The target is a bacterial CENP-V/GFA domain-containing protein. Its binding site spans strands, loops and a helical stretch, mixing hydrophobic side chains with charged and polar ones.

Target sequence: MSETFEGDCQCGHCRYRIGGRSLALFACHCRECQKQSGSAFGMAFWIAPSQVELGLGELSSWTRETPTGRRMICDFCPECGTRLFHRQQGRTDLISIKPGTLDDTSALAPVAHIWLDSAQGWSRIGEECLQYPGNPEDFAPLFARWNEGREPAKPACGK

The starting design is a 65-residue minibinder: QSAIVRRLVREVYAEYEKYGLTPDEFLEYSERVVDENPLTPKERSELIGELLSLYVKLFGGPNAQ

Backbone model:
């Protein structure tokens, strides 16, 4: 299934249009995600394969090493600081969108909460969501849950 | 996890290894496998989840953090 996702930063300087297949939307309660979001948790919306189109505003980036030793590129608006994307260094086809930057968030609900061992104690996590104390060892259940009740992309005529 | 899902995941992985499928070819073949097999809605979702997980592992992906 191929979809289109459009959004921008808080000030409007950086705008994007991303085409691709949505894999999962989930919340991460780790301390890094709390800091990067300035909130109780961050959210990640994974798209692969992805095709990224950017407007005229240029993004800034910084790169961090994750606990597993991978390097994550964090894209943000240099004018207002809004975090837009996370990407693995050296990979071009999978992107994590920060879902609060999307133009339309009305149908987006996370299927999972991860790193609950560091979650703020007041957070209510619905029992209908997948729940993980740390990083999931296997993301297949998140992808399966995201696809439940969703119609698959239909091939174009002649494909 | 159902036996048909495990079998079909193995078949897609075997095709990938045998022919050295590119990311696009992997996804195209995976879609055919999903569409051409008689699956319950639950089996279908599980198969899609497993094939996407395999895709991400074979071709890399971001950490959750």
């Amino acid at each position: 299934m191929s979809e289109t996702f459009e959004g921008d930063c808080q000030c409007g300087h950086c705008r994007y249009r991303i085409g691709g297949r949505s894999l999962a939307l989930f919340a991460c309660h780790c301390r890094e995600c709390q800091k990067q979001s300035g909130s109780a948790f961050g959210m990640a919306f994974w798209i692969a394969p992805s095709q990224v189109e950017l407007g005229l505003g240029e993004l800034s980036s910084w790169t961090r090493e994750t606990p597993t030793g991978r390097r994550m590129i964090c894209d943000f608006c240099p004018e207002c600081g809004t975090r837009l994307f996370h990407r693995q260094q050296g990979r071009t086809d999978l992107i994590s969108i920060k879902p609060g930057t999307l133009d339309d968030t009305s149908a987006l609900a996370p299927v999972a909460h991860i790193w609950l061992d560091s979650a703020q104690g007041w957070s209510r996590i619905g029992e209908e969501c997948l729940q993980y104390p740390g990083n999931p060892e296997d993301f297949a259940p998140l992808f399966a849950r995201w696809n439940e009740g969703r119609e698959p992309a239909k091939p174009a005529c002649g494909k | 996890q159902s036996a048909i899902v495990r079998r079909l995941v193995r078949e897609v992985y075997a095709e990938y290894e045998k022919y050295g499928l590119t990311p696009d070819e992997f996804l195209e073949y995976s879609e055919r496998v999903v569409d051409e097999n008689p699956l319950t809605p639950k089996e279908r979702s599980e198969l899609i989840g497993e094939l996407l997980s395999l895709y991400v592992k074979l071709f890399g992906g971001p950490n959750a953090q």

The binder's third helix supplies most of the starting interface, with Leu52, Ser53 and Val56 gathered around target Phe143. All structures here come from modelling, and every effect on binding is computed from them rather than measured. Each design makes one change to the baseline, the best binder so far.

## Design 1: p.Tyr55His

The change p.Tyr55His comes out behind in the prediction. On helix 3, Tyr55 hydrogen-bonds to target Asp93, whereas histidine bonds to target Arg91, and neighbouring residues lose contact with target Arg21 and Leu94. The shorter ring may be unable to reach the aspartate.

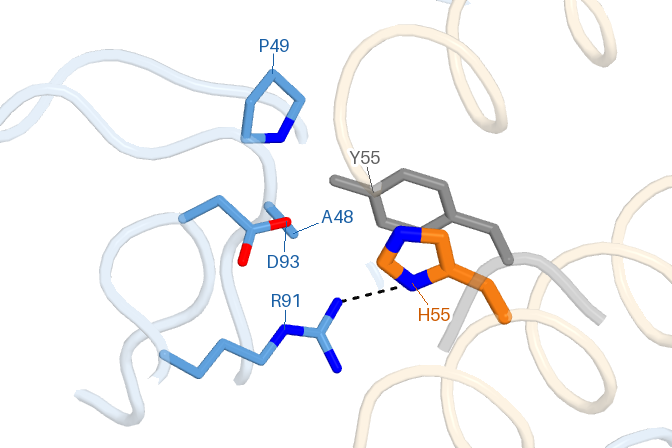
The change p.Tyr55His near target Arg91 and Asp93, with the old side chain gray, the new one orange and target residues blue. Dashes in these pictures mark polar contacts in a single prediction; the text follows the consensus of the predictions, so the two can differ.

## Design 2: p.Tyr55Thr

With p.Tyr55Thr, the design ranks lower. Threonine also trades target Asp93 for Arg91, and the binder shifts, losing contacts with target Asn147, Ala140 and Arg21. Both replacements suggest that tyrosine's reach matters more than simply having a polar group.

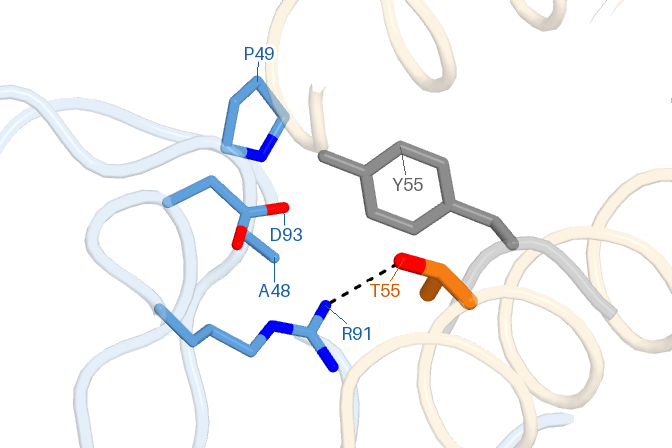
The change p.Tyr55Thr near target Arg91 and Asp93.

## Design 3: p.Leu52Phe

The prediction is essentially unmoved by p.Leu52Phe. Both side chains rest against target Arg21, Leu23 and Phe143, so the larger ring apparently adds little. The baseline keeps leucine.

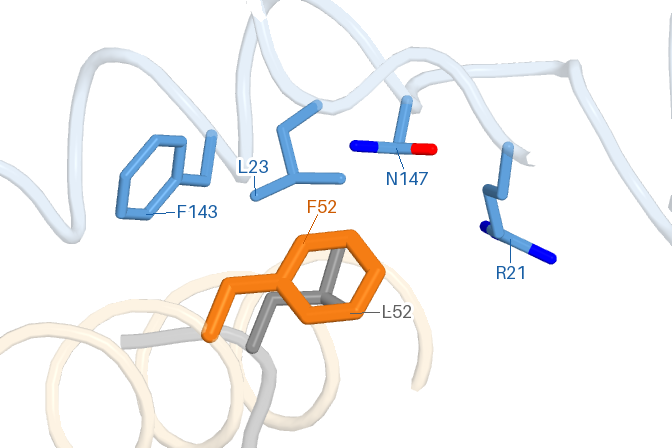
Target Arg21, Leu23 and Phe143 around p.Leu52Phe.

## Design 4: p.Gln65Val

At the binder's C-terminus, p.Gln65Val ranks about level with the baseline. Glutamine only grazes target Met72, while valine meets target Cys28 and Cys33 and forms a backbone hydrogen bond to target Lys98. These added tail contacts bring no predicted advantage, and the change is not kept.

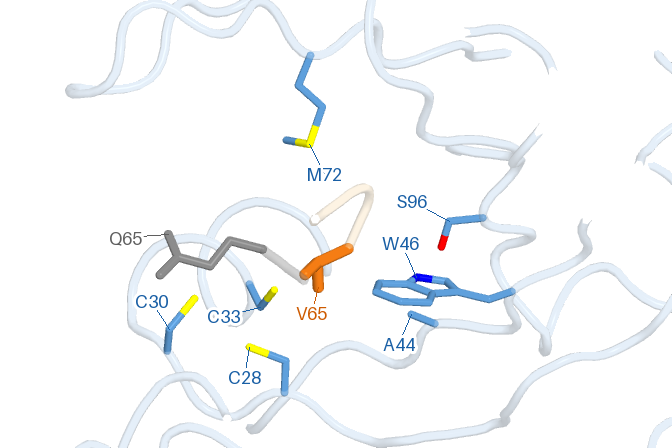
The change p.Gln65Val with target Cys28, Cys33 and Met72.

## Design 5: p.Arg44Val

A predicted loss follows p.Arg44Val. Neither residue holds a steady target contact here, so the contacts do not explain it. One possibility is that valine, branched at its beta carbon, suits helix 3 less well.

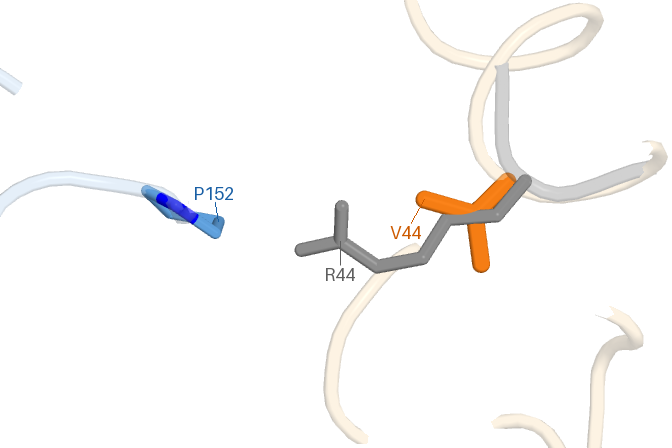
The change p.Arg44Val with target Pro152.

## Design 6: p.Phe59Tyr

At the end of helix 3, p.Phe59Tyr makes little predicted difference. Phenylalanine brushes target Arg91, and tyrosine gains a backbone hydrogen bond to it. The extra hydroxyl seems merely tolerated, and phenylalanine stays.

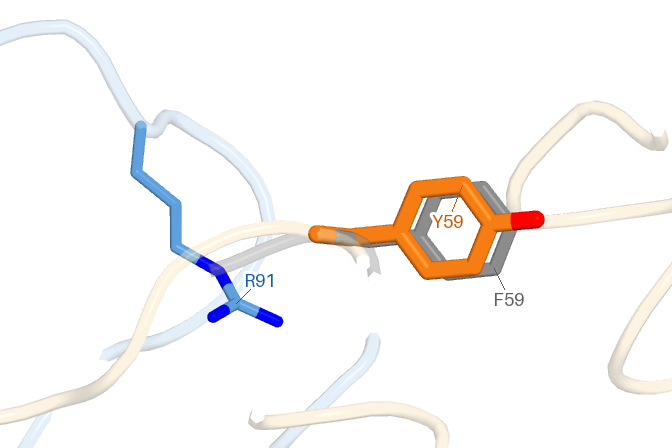
Target Arg91 beside p.Phe59Tyr.

## Design 7: p.Gly49Phe

The change p.Gly49Phe is predicted to impair binding. Glycine, on helix 3, lightly touches target Ala140, Phe143 and Ala144. Phenylalanine instead lies against target Arg21 and Leu23, and the binder moves, losing contact with target Pro49 and Asn147. There is probably no room for a ring between the two helices.

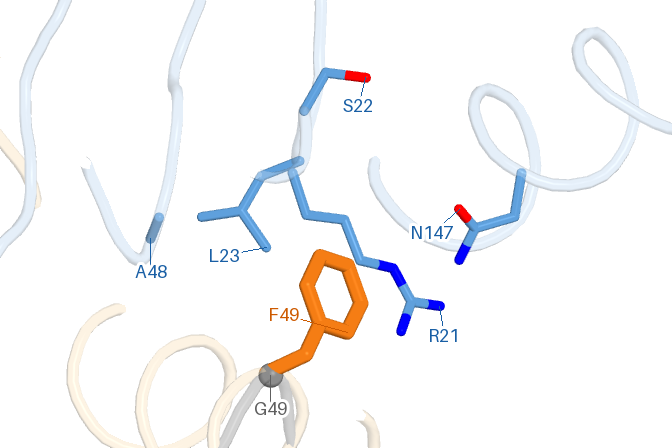
The change p.Gly49Phe near target Arg21 and Leu23, with the old binder superimposed on the new pose.

## Design 8: p.Gly49Tyr

With p.Gly49Tyr, the design ranks far lower. Unlike glycine, tyrosine presses against target Leu23, Phe143 and Asn147, hydrogen-bonding to the last. Yet the binder again shifts, and its Leu27 and Ile48 lose their partners. Good local contacts apparently cannot repay that displacement.

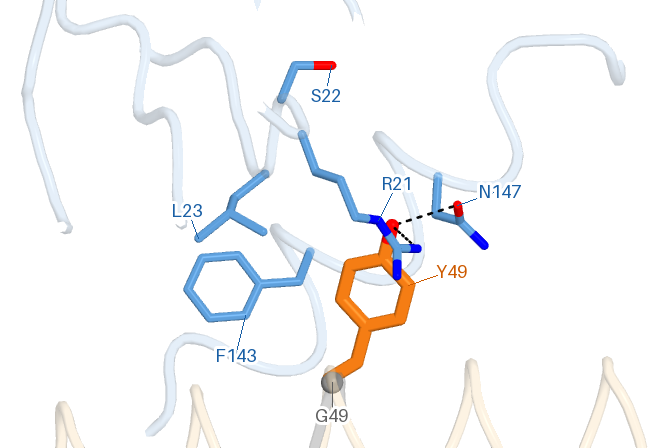
The change p.Gly49Tyr near target Leu23, Phe143 and Asn147, with the old binder overlaid on the new pose.

## Design 9: p.Ser53Val

A large predicted loss accompanies p.Ser53Val. Serine hydrogen-bonds to target Asp138 and sits against target Ala140 and Phe143. The valine variant cannot be placed reliably, so its contacts are unknown, though beta branching may fit this helical position poorly.

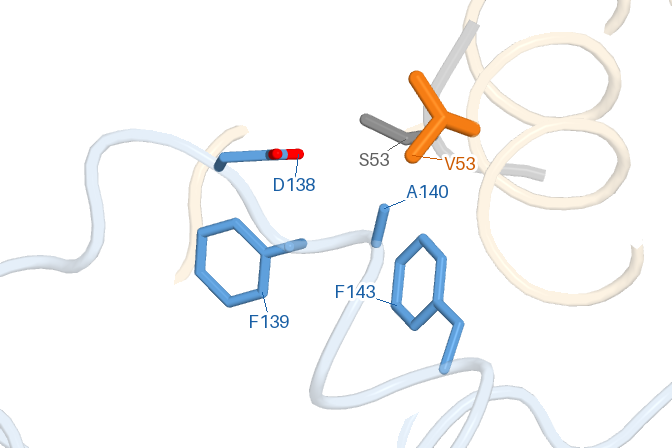
Target Asp138, Ala140 and Phe143 around p.Ser53Val.

## Design 10: p.Leu52His

The change p.Leu52His comes out ahead in the prediction and enters the baseline. Histidine keeps leucine's contacts with target Leu23 and Phe143 but leaves target Arg21. Helix 2 gains contacts with target Ala48 and Pro49, while binder Ser53 loses its hydrogen bond. A compact polar ring may suit this partly polar patch better than leucine or phenylalanine.

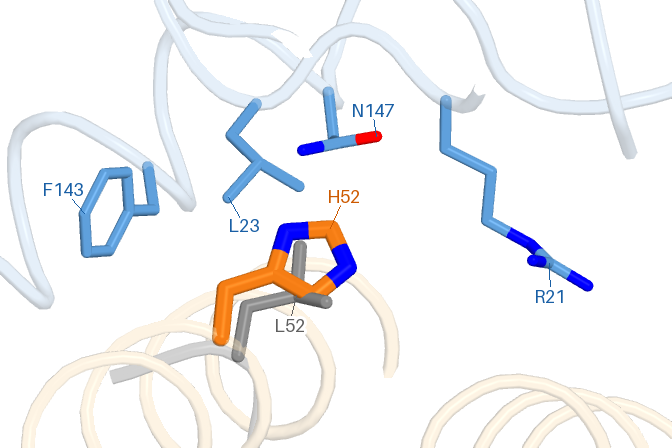
Target Arg21, Leu23 and Phe143 around p.Leu52His.

## Design 11: p.Ser53Gln

Against the new baseline, p.Ser53Gln ranks about the same and is not kept. Glutamine preserves serine's packing with target Ala140 and Phe143 and hydrogen-bonds to the backbone of target Phe139. Size alone therefore seems unlikely to explain the valine result, although the baselines differ.

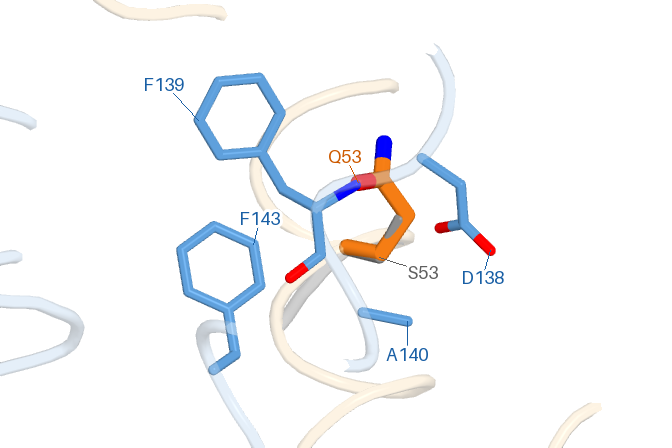
The change p.Ser53Gln beside target Phe139, Ala140 and Phe143.

## Design 12: p.Pro23Trp

The p.Pro23Trp design is expected to be a much weaker binder. On helix 2, proline touches target Asp93, and tryptophan additionally reaches target Pro49. Binder Asp24 and Leu27 lose their respective contacts with target Pro49 and Ala48, suggesting that the bulky indole displaces its neighbours.

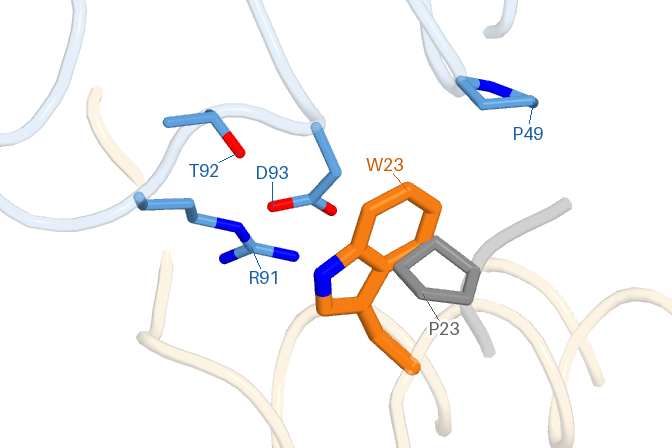
The change p.Pro23Trp beside target Pro49 and Asp93.

## Design 13: p.Gln65Trp

The change p.Gln65Trp falls far behind in the prediction. In this baseline, glutamine contacts target Cys30, Pro67 and Trp115. Tryptophan settles instead among target Phe26, Cys28, Cys33 and Trp46, while binder Pro62 leaves target His86 and Arg87. Accommodating so large a ring may pull the tail into a poorer arrangement.

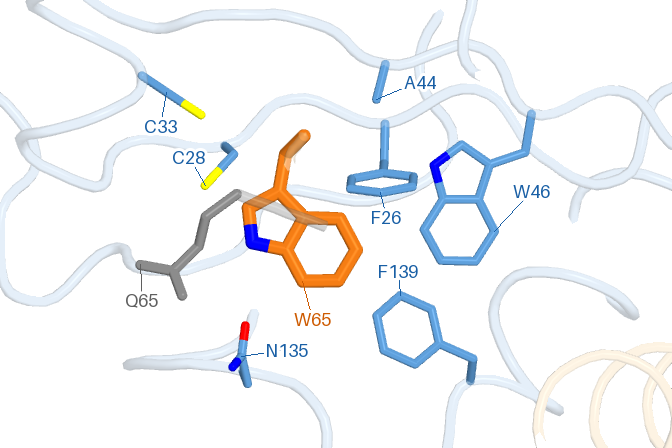
Target Phe26, Cys28, Cys33 and Trp46 around p.Gln65Trp.

## Design 14: p.Pro62Gly

In the tail, p.Pro62Gly gives a predicted gain and joins the baseline. Proline lies against target His86, Arg87 and Leu94, whereas glycine only skims target Trp46 and Gln88. Some contacts elsewhere disappear, but binder Ala64 gains a backbone hydrogen bond to target Trp46, and binder Ser45 bonds to target Glu148. Glycine's flexibility plausibly lets the tail and helix settle together.

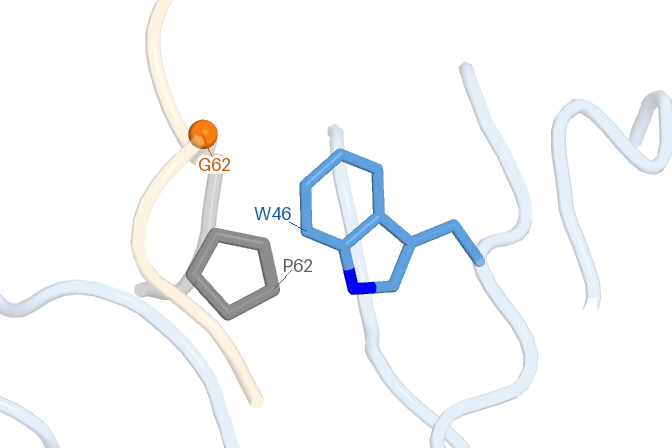
The change p.Pro62Gly near target Trp46, with the old binder superimposed on the new pose.

## Design 15: p.Ile48Arg

With p.Ile48Arg on helix 3, the design ranks lower. Both residues contact target Asn147, but arginine brings a positive charge close to target Arg21, making repulsion a likely cost. The baseline's salt bridge between binder Arg44 and target Glu151 also disappears.

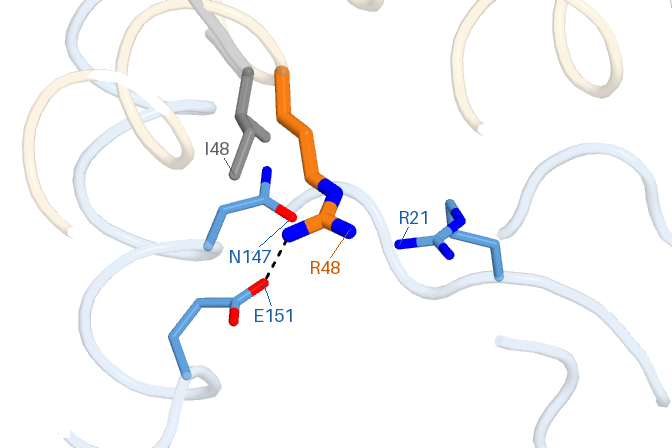
The change p.Ile48Arg with target Arg21, Asn147 and Glu151.

## Design 16: p.Val56Arg

The change p.Val56Arg is predicted to impair binding severely. Valine rests on target Phe143, and arginine extends to target Trp46 and Phe139 as well. Hydrogen bonds to target Glu148 and Gln88 are lost elsewhere. This aromatic patch probably accommodates a long, charged side chain poorly.

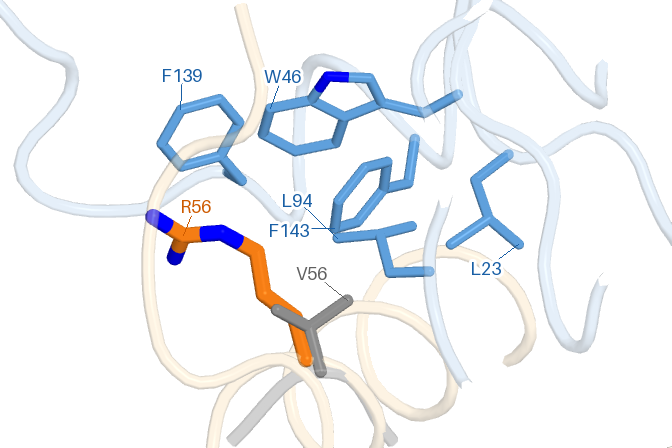
Target Trp46, Phe139 and Phe143 around p.Val56Arg.

## Design 17: p.Phe59Ser

A weaker binder is expected from p.Phe59Ser. Both residues make only glancing contact with target Arg91 and Asp93, and hydrogen bonds elsewhere are both gained and lost, leaving the cause unclear. Since tyrosine is tolerated, an aromatic ring may help support the end of helix 3.

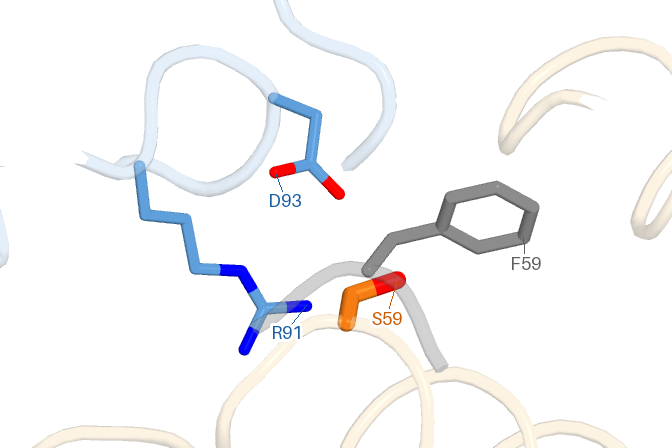
The change p.Phe59Ser near target Arg91 and Asp93.

## Design 18: p.Gly49Met

The p.Gly49Met design ranks far below the baseline. Glycine lies close to target Ala140, Phe143 and Ala144, but with methionine no dependable arrangement of the complex emerges. Even a flexible side chain of this size seems too much for the gap.

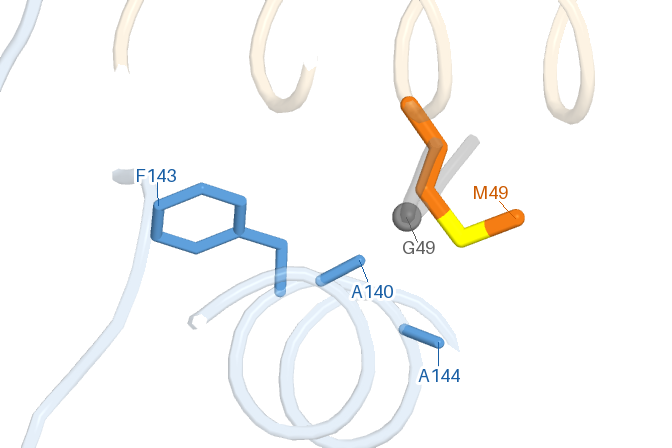
Target Ala140, Phe143 and Ala144 around p.Gly49Met.

## What the predictions favor

The best design carries p.Leu52His and p.Pro62Gly, ranks far above the start and has a confidently predicted interface.

Its sequence: QSAIVRRLVREVYAEYEKYGLTPDEFLEYSERVVDENPLTPKERSELIGELHSLYVKLFGGGNAQ

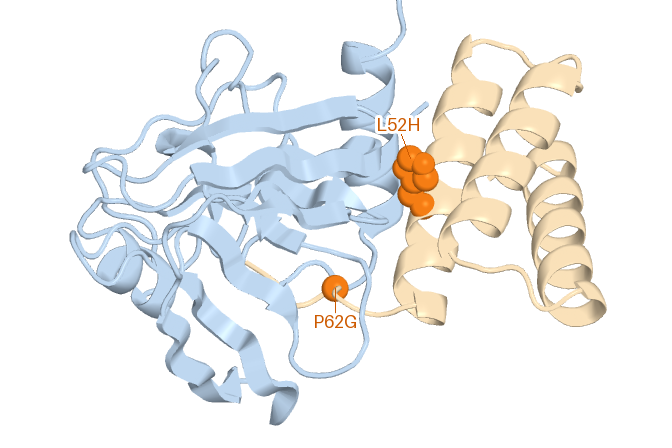
The whole final complex, with the target pale blue, the binder pale orange and side chains that differ from the start as orange spheres.

The predictions favor a helix lying close against target Phe143. On the binder, that means glycine at 49, histidine at 52, serine or glutamine at 53, and a compact hydrophobic residue such as valine at 56. Tyrosine is preferred at 55, isoleucine at 48 and an aromatic ring at 59.

Around this core, binder Arg44 and Glu31 form modelled salt bridges with target Glu151 and Arg21, respectively, while binder Pro23 and Leu27 cover target Pro49. With glycine at 62, the tail offers backbone hydrogen bonds to target residues including Trp46, Gln88 and Lys98.

The predictions argue against bulk at binder position 49, valine at 44 or 53, shorter polar residues at 55 or 59, tryptophan at 23 or 65, and arginine at 48 or 56.